# Nanobody swaps against a Sphingomonas sugar-transport binding protein

This site mixes aromatic and aliphatic side chains with acidic ones, across strands and loops. A binder has to cover the greasy surface while offering partners to the polar groups it shields from water. The target is the substrate-binding protein of an ABC-type sugar transport system from Sphingomonas, possibly a single domain of it, and the binder is a 118-residue nanobody. All structures and binding outcomes here are predicted, with no affinity measurements behind them.

Target sequence: MSRLSMRRTLIAMAATAALPALAAAAPGGETIYVHQYFSDDSYTEQVGRELDRCTQQGVQAGTLFGTWTPYVIDTPTAICRDGNKYPLE

Starting nanobody: QVQLQESGGGLVQPGGSLRLSCIASGRTFSLSRMGWFRQVPGKERTFVSGINLKLGRTYYVNSVKGRFTISRDRAKNTVYLQMNSLKPEDTAVYYCAAAESLGSAVYWGQGTQVTVSS

The two are predicted to dock like this:
């Protein structure tokens, strides 16, 4: 976990060129999803649902409402970075 | 494609324990979920326990919470169900299921019988 986005603004102003870990190492964020669980392989009757949580520790699973099944559709909803949600690109 | 092979079922007295295993083979890198379901003759298959392979979160039906534990061994592509304090109502065929990340395929094992009788 890191406050890199806020401290990175100050460091980025100081020109962080030549970092050995390329710029994509940490600050790109993680995609968070809505997970829908269906009763069968027709994917027509939803029986369960959960949303990922965006935390400062990263993406964590949210509360499951309803039933867990293997018939799942995962739909991206946002980018999670340092506990904040950002729009998909 | 993915194949699932279950093992570990058997006959046990009430209060006893069993550990079920489900080994996944084939194109397992695409799997996002694995779990256990059970079926009593004449009834529909019902959820027992699951695990999100990406986030590590585990899930249980209320009737097994505190008694059953799902876990995984990533190196062996295996998911386990440790079943403690078994009751006659846990008697069923237990099936392993696995699902891909984008909802494109679901795989089922052949089932393993668990019988709890006094």
């Amino acid at each position: 976990m890191s406050r890199l986005s806020m401290r990175r603004t100050l460091i980025a102003m100081a020109a962080t060129a030549a970092l050995p870990a390329l710029a994509a190492a940490a600050p790109g964020g993680e995609t968070i999803y809505v997970h829908q669980y269906f009763s069968d392989d027709s994917y027509t009757e939803q029986v369960g649902r959960e949303l990922d949580r965006c935390t400062q520790q990263g993406v964590q699973a949210g509360t499951l409402f309803g039933t867990w099944t293997p018939y799942v559709i995962d739909t991206p909803t946002a980018i999670c970075r340092d506990g904040n949600k950002y729009p998909l690109e | 494609q993915v194949q699932l092979q279950e093992s570990g079922g058997g006959l046990v007295q009430p209060g006893g324990s069993l550990r079920l295993s489900c080994i996944a083979s084939g194109r397992t890198f695409s799997l996002s979920r694995m779990g256990w379901f059970r079926q009593v003759p004449g009834k529909e298959r019902t959820f027992v326990s699951g695990i999100n392979l990406k986030l590590g979160r585990t899930y249980y039906v209320n009737s097994v919470k505190g008694r059953f534990t799902i876990s995984r061994d990533r190196a062996k592509n295996t998911v386990y169900l440790q079943m403690n304090s078994l009751k006659p109502e846990d008697t069923a065929v237990y099936y392993c299921a696995a699902a891909e990340s984008l909802g494109s395929a679901v795989y089922w094992g052949q089932g393993t019988q668990v019988t709890v009788s006094s």

Numbering runs sequentially along each chain and follows no antibody scheme. At the start, the binder's framework and CDR3 cover target Pro70, CDR1 reaches target His35 and Asp74, and CDR2 meets target Glu50 and the loop from Val59 to Leu64. Framework, CDR1 and CDR2 all touch target Trp68. Each trial applies its swaps to the running best, initially this design.

## Trial 1: A97Y

The binder is changed by A97Y, and what follows is a predicted impairment of binding. In CDR3, Ala97 rests against target Pro70, and tyrosine also reaches target Trp68. New backbone hydrogen bonds form with target Val72 and Asp74, but binder Phe37 loses Trp68 and binder Ala99 loses Pro70. The large ring probably displaces its neighbours, and the swap is dropped.

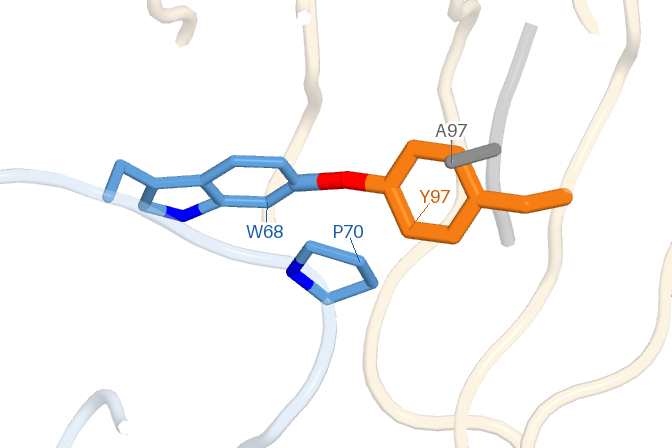
A97Y beside target Trp68 and Pro70, with the old side chain gray, the new one orange and target residues blue, as in all close-ups. In every panel, a dashed line is a polar contact in that particular model; the text counts only contacts that most of the models share.

## Trial 2: S101T, G103R and V106I

Once S101T, G103R and V106I are introduced, the predicted interaction weakens greatly. Beforehand, in CDR3, Ser101 grazes target Asp74, the Gly103 backbone hydrogen-bonds to target Tyr43, and Val106 lies against target Pro70 and Tyr71. The variant cannot be placed reliably, so no one swap can be blamed. None is kept.

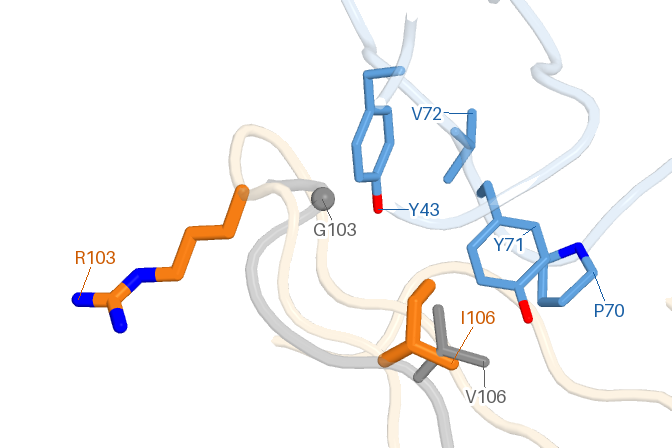
V106I and G103R near target Tyr43, Pro70, Tyr71 and Val72.

## Trial 3: Y59T

Y59T appears highly detrimental to predicted binding. Tyr59, in CDR2, hydrogen-bonds to target Glu50 and presses against Glu50, Leu64 and Trp68. Threonine retains only Trp68, and a new backbone hydrogen bond between binder Gly103 and target Val72 does not compensate. Threonine also has a hydroxyl, but seems too short to span these partners. Tyr59 stays.

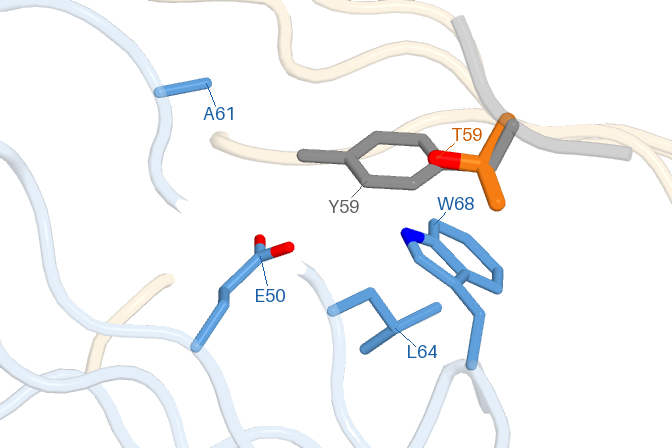
Y59T among target Glu50, Ala61, Leu64 and Trp68.

## Trial 4: G50S

The predicted consequence of G50S is weakened binding. Gly50, in CDR2, only brushes target Trp68, whereas serine sits against it and forms a hydrogen bond. These added contacts do not explain the loss, though there may be little room for a side chain beside the indole. Glycine is retained.

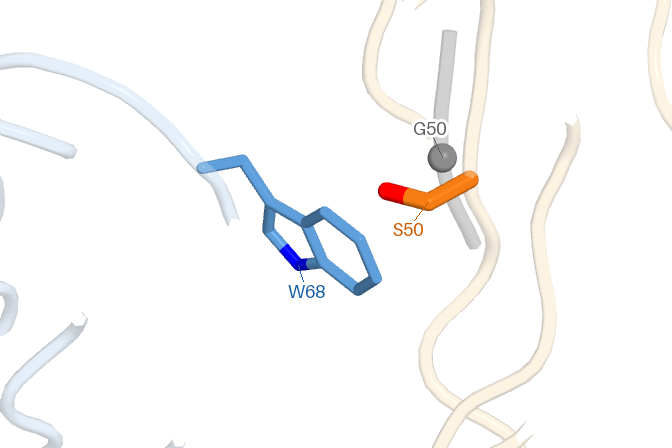
G50S next to target Trp68.

## Trial 5: M34V and Y59S

After M34V and Y59S, predicted binding is sharply reduced, and the modelled placement is too uncertain to read. Met34, in CDR1, has only marginal contact with target Trp68. Losing the binder's Tyr59 ring is the likelier cause, given Y59T, but this pair does not isolate it. Both swaps are discarded.

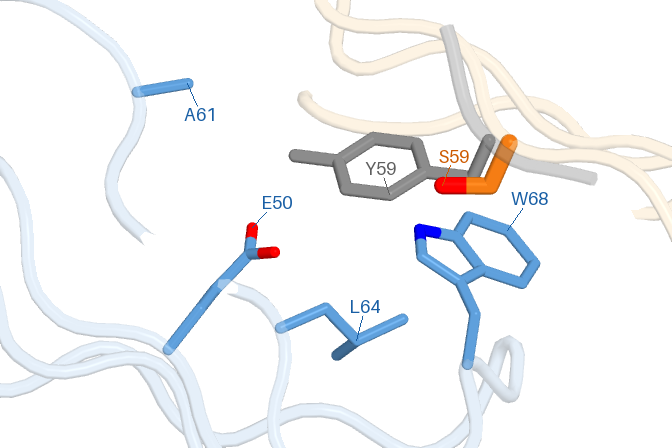
Y59S with target Glu50, Ala61, Leu64 and Trp68.

## Trial 6: R33T and Y59I

With R33T and Y59I introduced, predicted affinity falls steeply. Arg33, in CDR1, forms a salt bridge with target Asp74, hydrogen-bonds to His35 and lies along Trp68 and Val72. Threonine lacks its charge and reach, while isoleucine cannot supply the hydrogen bond from binder Tyr59 to target Glu50. Either could matter, but no dependable complex emerges, and neither is kept.

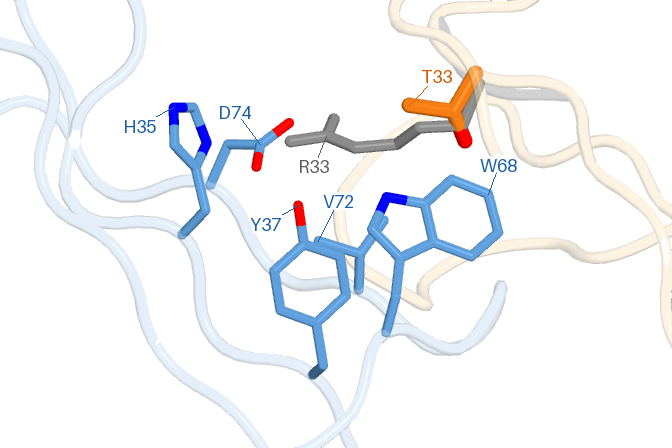
R33T, laid onto the earlier design's pose, with target His35, Tyr37, Trp68, Val72 and Asp74.

## Trial 7: L55I, Y59P and G103T

The binder takes on L55I, Y59P and G103T, and predicted binding is impaired. In CDR2, Ile55 preserves leucine's contacts with target Val59 and Ala61, while Pro59 touches only target Trp68. In CDR3, residue 103 loses its backbone hydrogen bond to target Tyr43, and Ser104 takes it over and leans on that tyrosine. This may be why the loss is milder than with Y59T alone. The running best is unchanged.

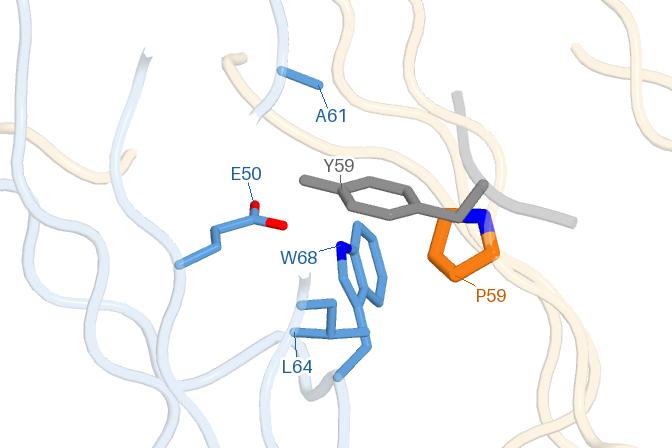
Y59P facing target Glu50, Ala61, Leu64 and Trp68.

## Trial 8: R33H

Once R33H is introduced, the modelled interaction weakens. Histidine still touches target Trp68 and Val72, but hydrogen-bonds to Tyr37 instead of His35 and gives up the Asp74 salt bridge. Binder Ser32 gains a hydrogen bond to target Asp74, and binder Lys54 gains one to the target's Thr31 backbone. These apparently cannot replace a long, charged side chain, so Arg33 stays.

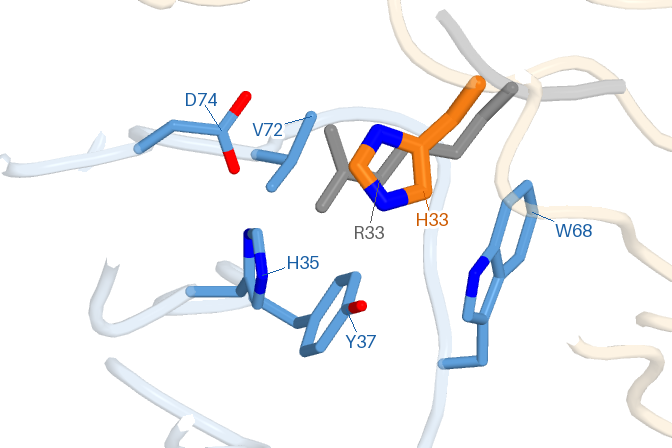
R33H among target His35, Tyr37, Trp68, Val72 and Asp74.

## Trial 9: E100N and S101P

Together, E100N and S101P appear inconsequential for predicted binding. CDR3 residue 100 skims target Val72 before and after. Where Ser101 grazes target Asp74, proline settles against it and makes a backbone-to-backbone hydrogen bond. The closer contact brings no evident benefit, and the pair is not carried forward.

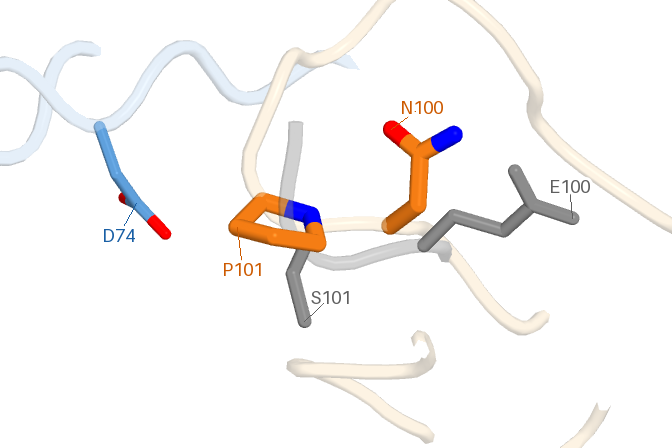
S101P and E100N near target Asp74.

## Trial 10: R33S, Y59F and G103W

The consequence of R33S, Y59F and G103W is much weaker predicted binding, with no trustworthy placement. Serine removes the binder's charge facing target Asp74, phenylalanine lacks the hydroxyl for target Glu50, and tryptophan adds bulk near target Tyr43. The combination is dropped, leaving open whether a ring alone would suffice at binder position 59.

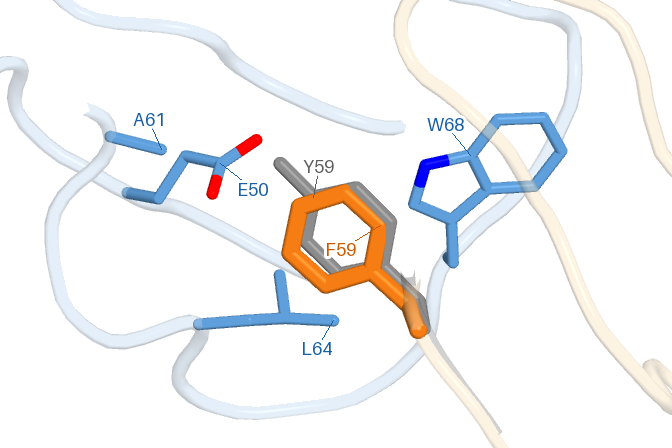
Y59F, laid onto the earlier design's pose, with target Glu50, Ala61, Leu64 and Trp68.

## Trial 11: A99I

After A99I, predicted binding is improved. Both alanine and isoleucine at this CDR3 position touch target Pro70, and binder Ser104 now also rests against target Tyr43. The larger branched side chain plausibly covers the nonpolar proline ring more fully, and may help seat the loop. This variant becomes the running best.

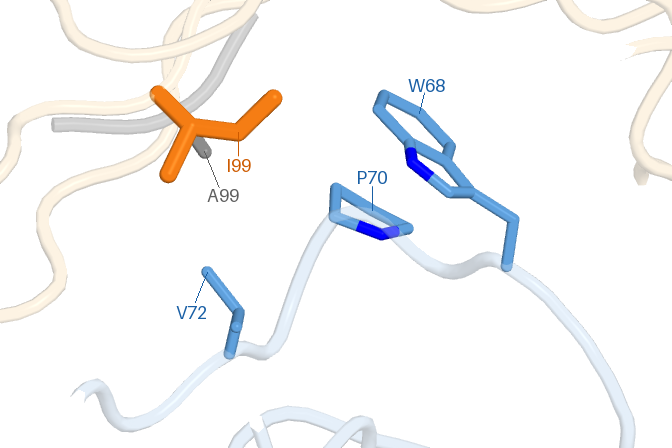
A99I with target Trp68, Pro70 and Val72.

## Trial 12: R33K, Y59K and V106Q

With R33K, Y59K and V106Q introduced, predicted affinity drops heavily, and no credible complex is obtained. Lysine keeps the charge of binder Arg33 but lacks its broad hydrogen-bonding head. The other swaps remove the ring beside target Leu64 and Trp68 and put a polar amide by target Pro70 and Tyr71. Their shares of the loss are unknown, and all are discarded.

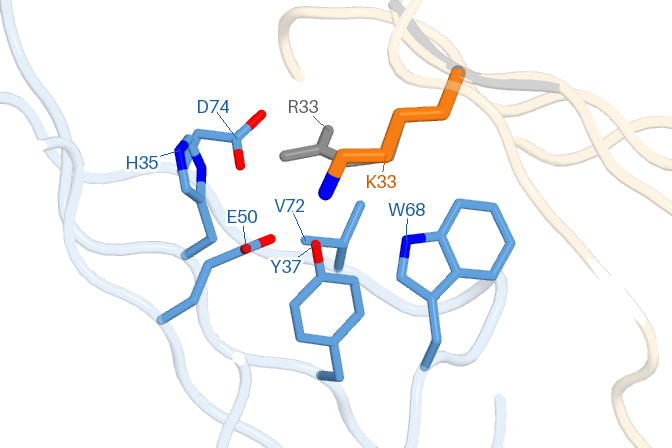
R33K, laid onto the earlier design's pose, with target His35, Tyr37, Glu50, Trp68, Val72 and Asp74.

## Trial 13: I51M and R57K

The binder is changed by I51M and R57K, and enhanced binding is predicted. In the running best, CDR2 Arg57 touches target Ala61 and hydrogen-bonds to the Gly62 backbone, but lacks the Glu50 salt bridge it had at the start. Lysine keeps both contacts and restores the bridge. Binder residue 51 remains at the fringe of target Trp68, so lysine is the likelier contributor, though it is not tested alone. Both swaps enter the running best.

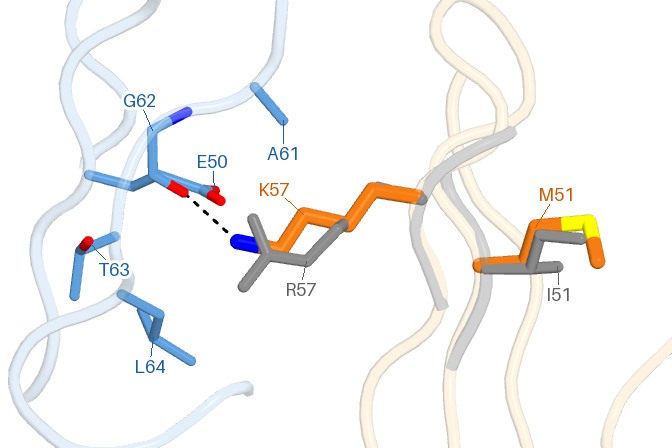
R57K and I51M, with the old binder laid onto the new pose, near target Glu50, Ala61, Gly62, Thr63 and Leu64.

## Trial 14: L102I

Once L102I is introduced, the predicted interaction persists essentially unaltered. Neither isomer makes lasting contact with the target from this CDR3 position, so moving the branch presumably changes little. Leu102 stays.

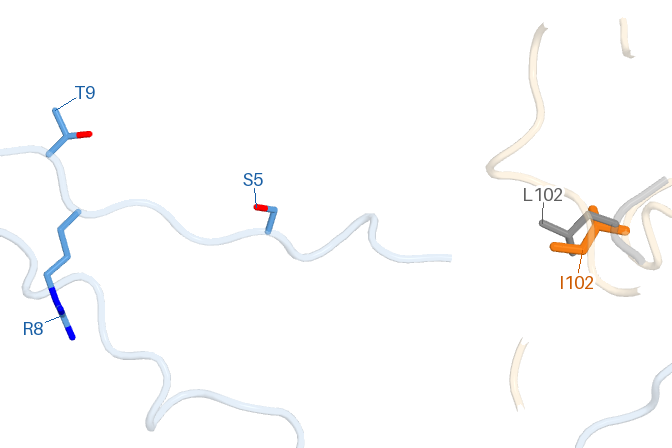
L102I near target Ser5, Arg8 and Thr9.

## Trial 15: L102F

L102F appears to make little difference to predicted binding. Phenylalanine reaches target Tyr33, which leucine does not, but binder Ser104 loses its backbone hydrogen bond and its packing with target Tyr43. The gain and loss may cancel, and the swap is not adopted.

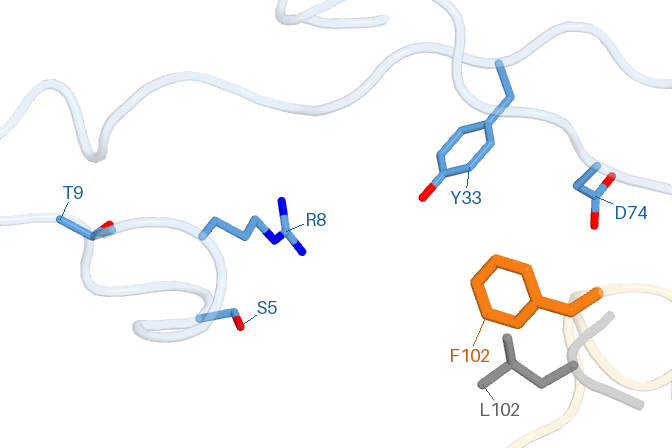
L102F with target Ser5, Arg8, Thr9, Tyr33 and Asp74.

## Trial 16: M51I, G103V and S104L

The predicted consequence of M51I, G103V and S104L is strengthened binding. Binder residue 51 returns to isoleucine and still only brushes target Trp68, while residue 103 has no persistent target contact before or after. Leu104 gives up serine's backbone hydrogen bond to target Tyr43 but stays against that residue. A larger nonpolar surface on the ring may explain the gain, although no swap is isolated. All three join the running best.

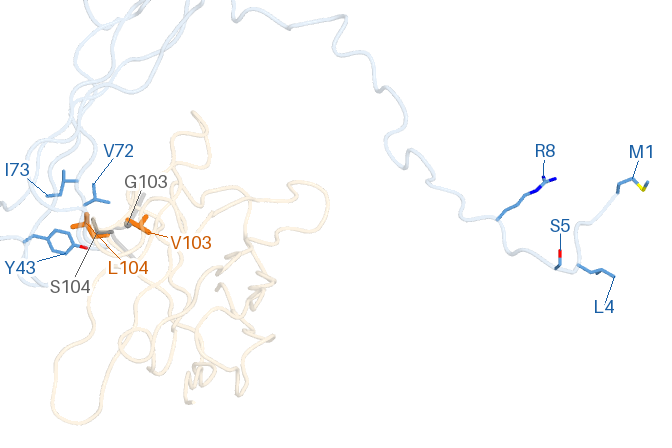
S104L and G103V near target Met1, Leu4, Ser5, Arg8, Tyr43, Val72 and Ile73.

## Trial 17: G50L and L104R

After G50L and L104R, predicted binding is greatly reduced. Leucine presses on target Trp68 where glycine hardly reaches, and binder Tyr59 loses target Leu64. Arg104 keeps leucine's contact with target Tyr43 but brings a charge to it. Crowding at binder position 50 would fit the G50S result, though arginine may share the blame. Neither swap is kept.

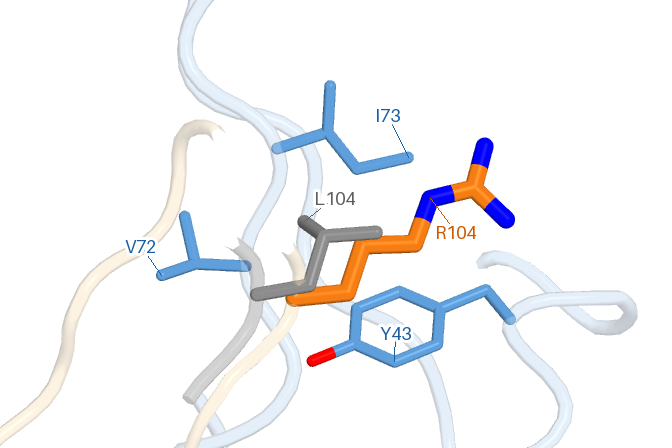
L104R with target Tyr43, Val72 and Ile73.

## Trial 18: S101T

With S101T introduced, predicted affinity holds about steady. Binder Ser101 now hydrogen-bonds to target Asp74; threonine preserves that bond and adds packing against Asp74 and Val72, to no evident advantage. This suggests that the other swaps drive the loss in trial 2, although the background differs. Serine stays.

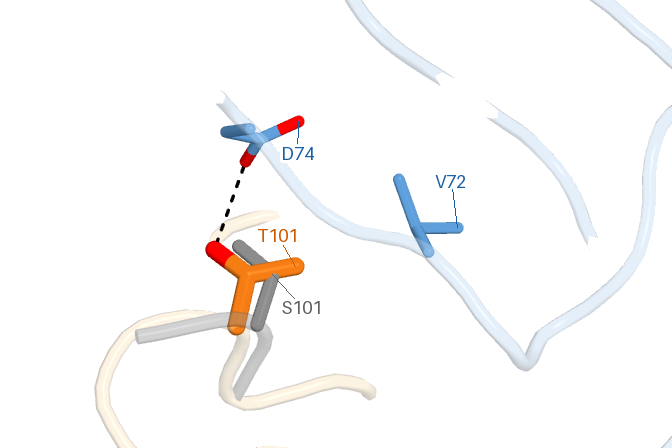
S101T beside target Val72 and Asp74.

## Trial 19: S30G

The binder is changed by S30G, with no net effect predicted for binding. Neither residue engages the target consistently from this CDR1 position, so the hydroxyl seems dispensable. The running best is unchanged.

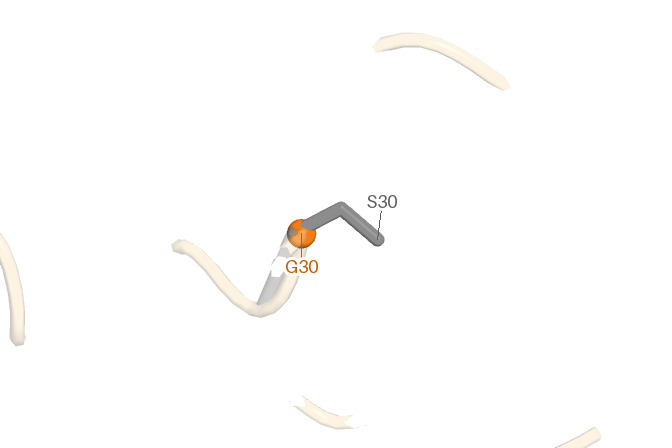
S30G, with no target residue close enough to be drawn.

## The final design

The best design overall comes from trial 16 and differs from the start by R57K, A99I, G103V and S104L. Its predicted binding is far better, and its interface is modelled with confidence.

Final nanobody: QVQLQESGGGLVQPGGSLRLSCIASGRTFSLSRMGWFRQVPGKERTFVSGINLKLGKTYYVNSVKGRFTISRDRAKNTVYLQMNSLKPEDTAVYYCAAIESLVLAVYWGQGTQVTVSS

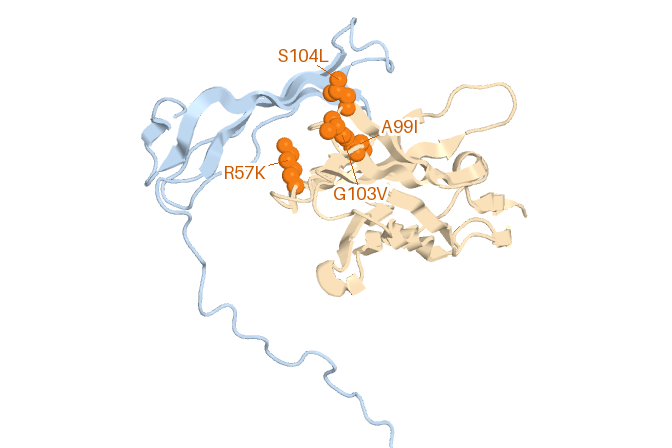
The whole final complex, with the target pale blue, the binder pale orange and side chains that differ from the start as orange spheres.

## What this target wants from a binder

The predictions favor nonpolar cover for target Trp68 and Pro70. Binder Phe37 touches both, Phe47 meets Trp68, and Ile99, Val106 and Trp108 surround Pro70. Isoleucine outperforms alanine at position 99. Nearby, binder Leu55 covers target Val59 and Ala61, and Leu104 covers target Tyr43.

They also favor long side chains that pair with the target's acids while lying along its hydrophobic surface. Binder Arg33 bridges to target Asp74 and hydrogen-bonds to His35 and Tyr37. Binder Tyr59 links target Glu50 with Leu64 and Trp68, and Lys57 adds a salt bridge to Glu50. The support for Lys57, Val103 and Leu104 comes only from combined swaps.

The changes to avoid are replacing binder Arg33 or Tyr59, giving Gly50 a side chain, and placing a large ring at position 97. Binder positions 30 and 100 to 102 tolerate the swaps tried without other CDRs being altered, apart from the unresolved combination in trial 2. Extra contacts alone are a poor guide, since several swaps add them while predicted binding stays level or falls.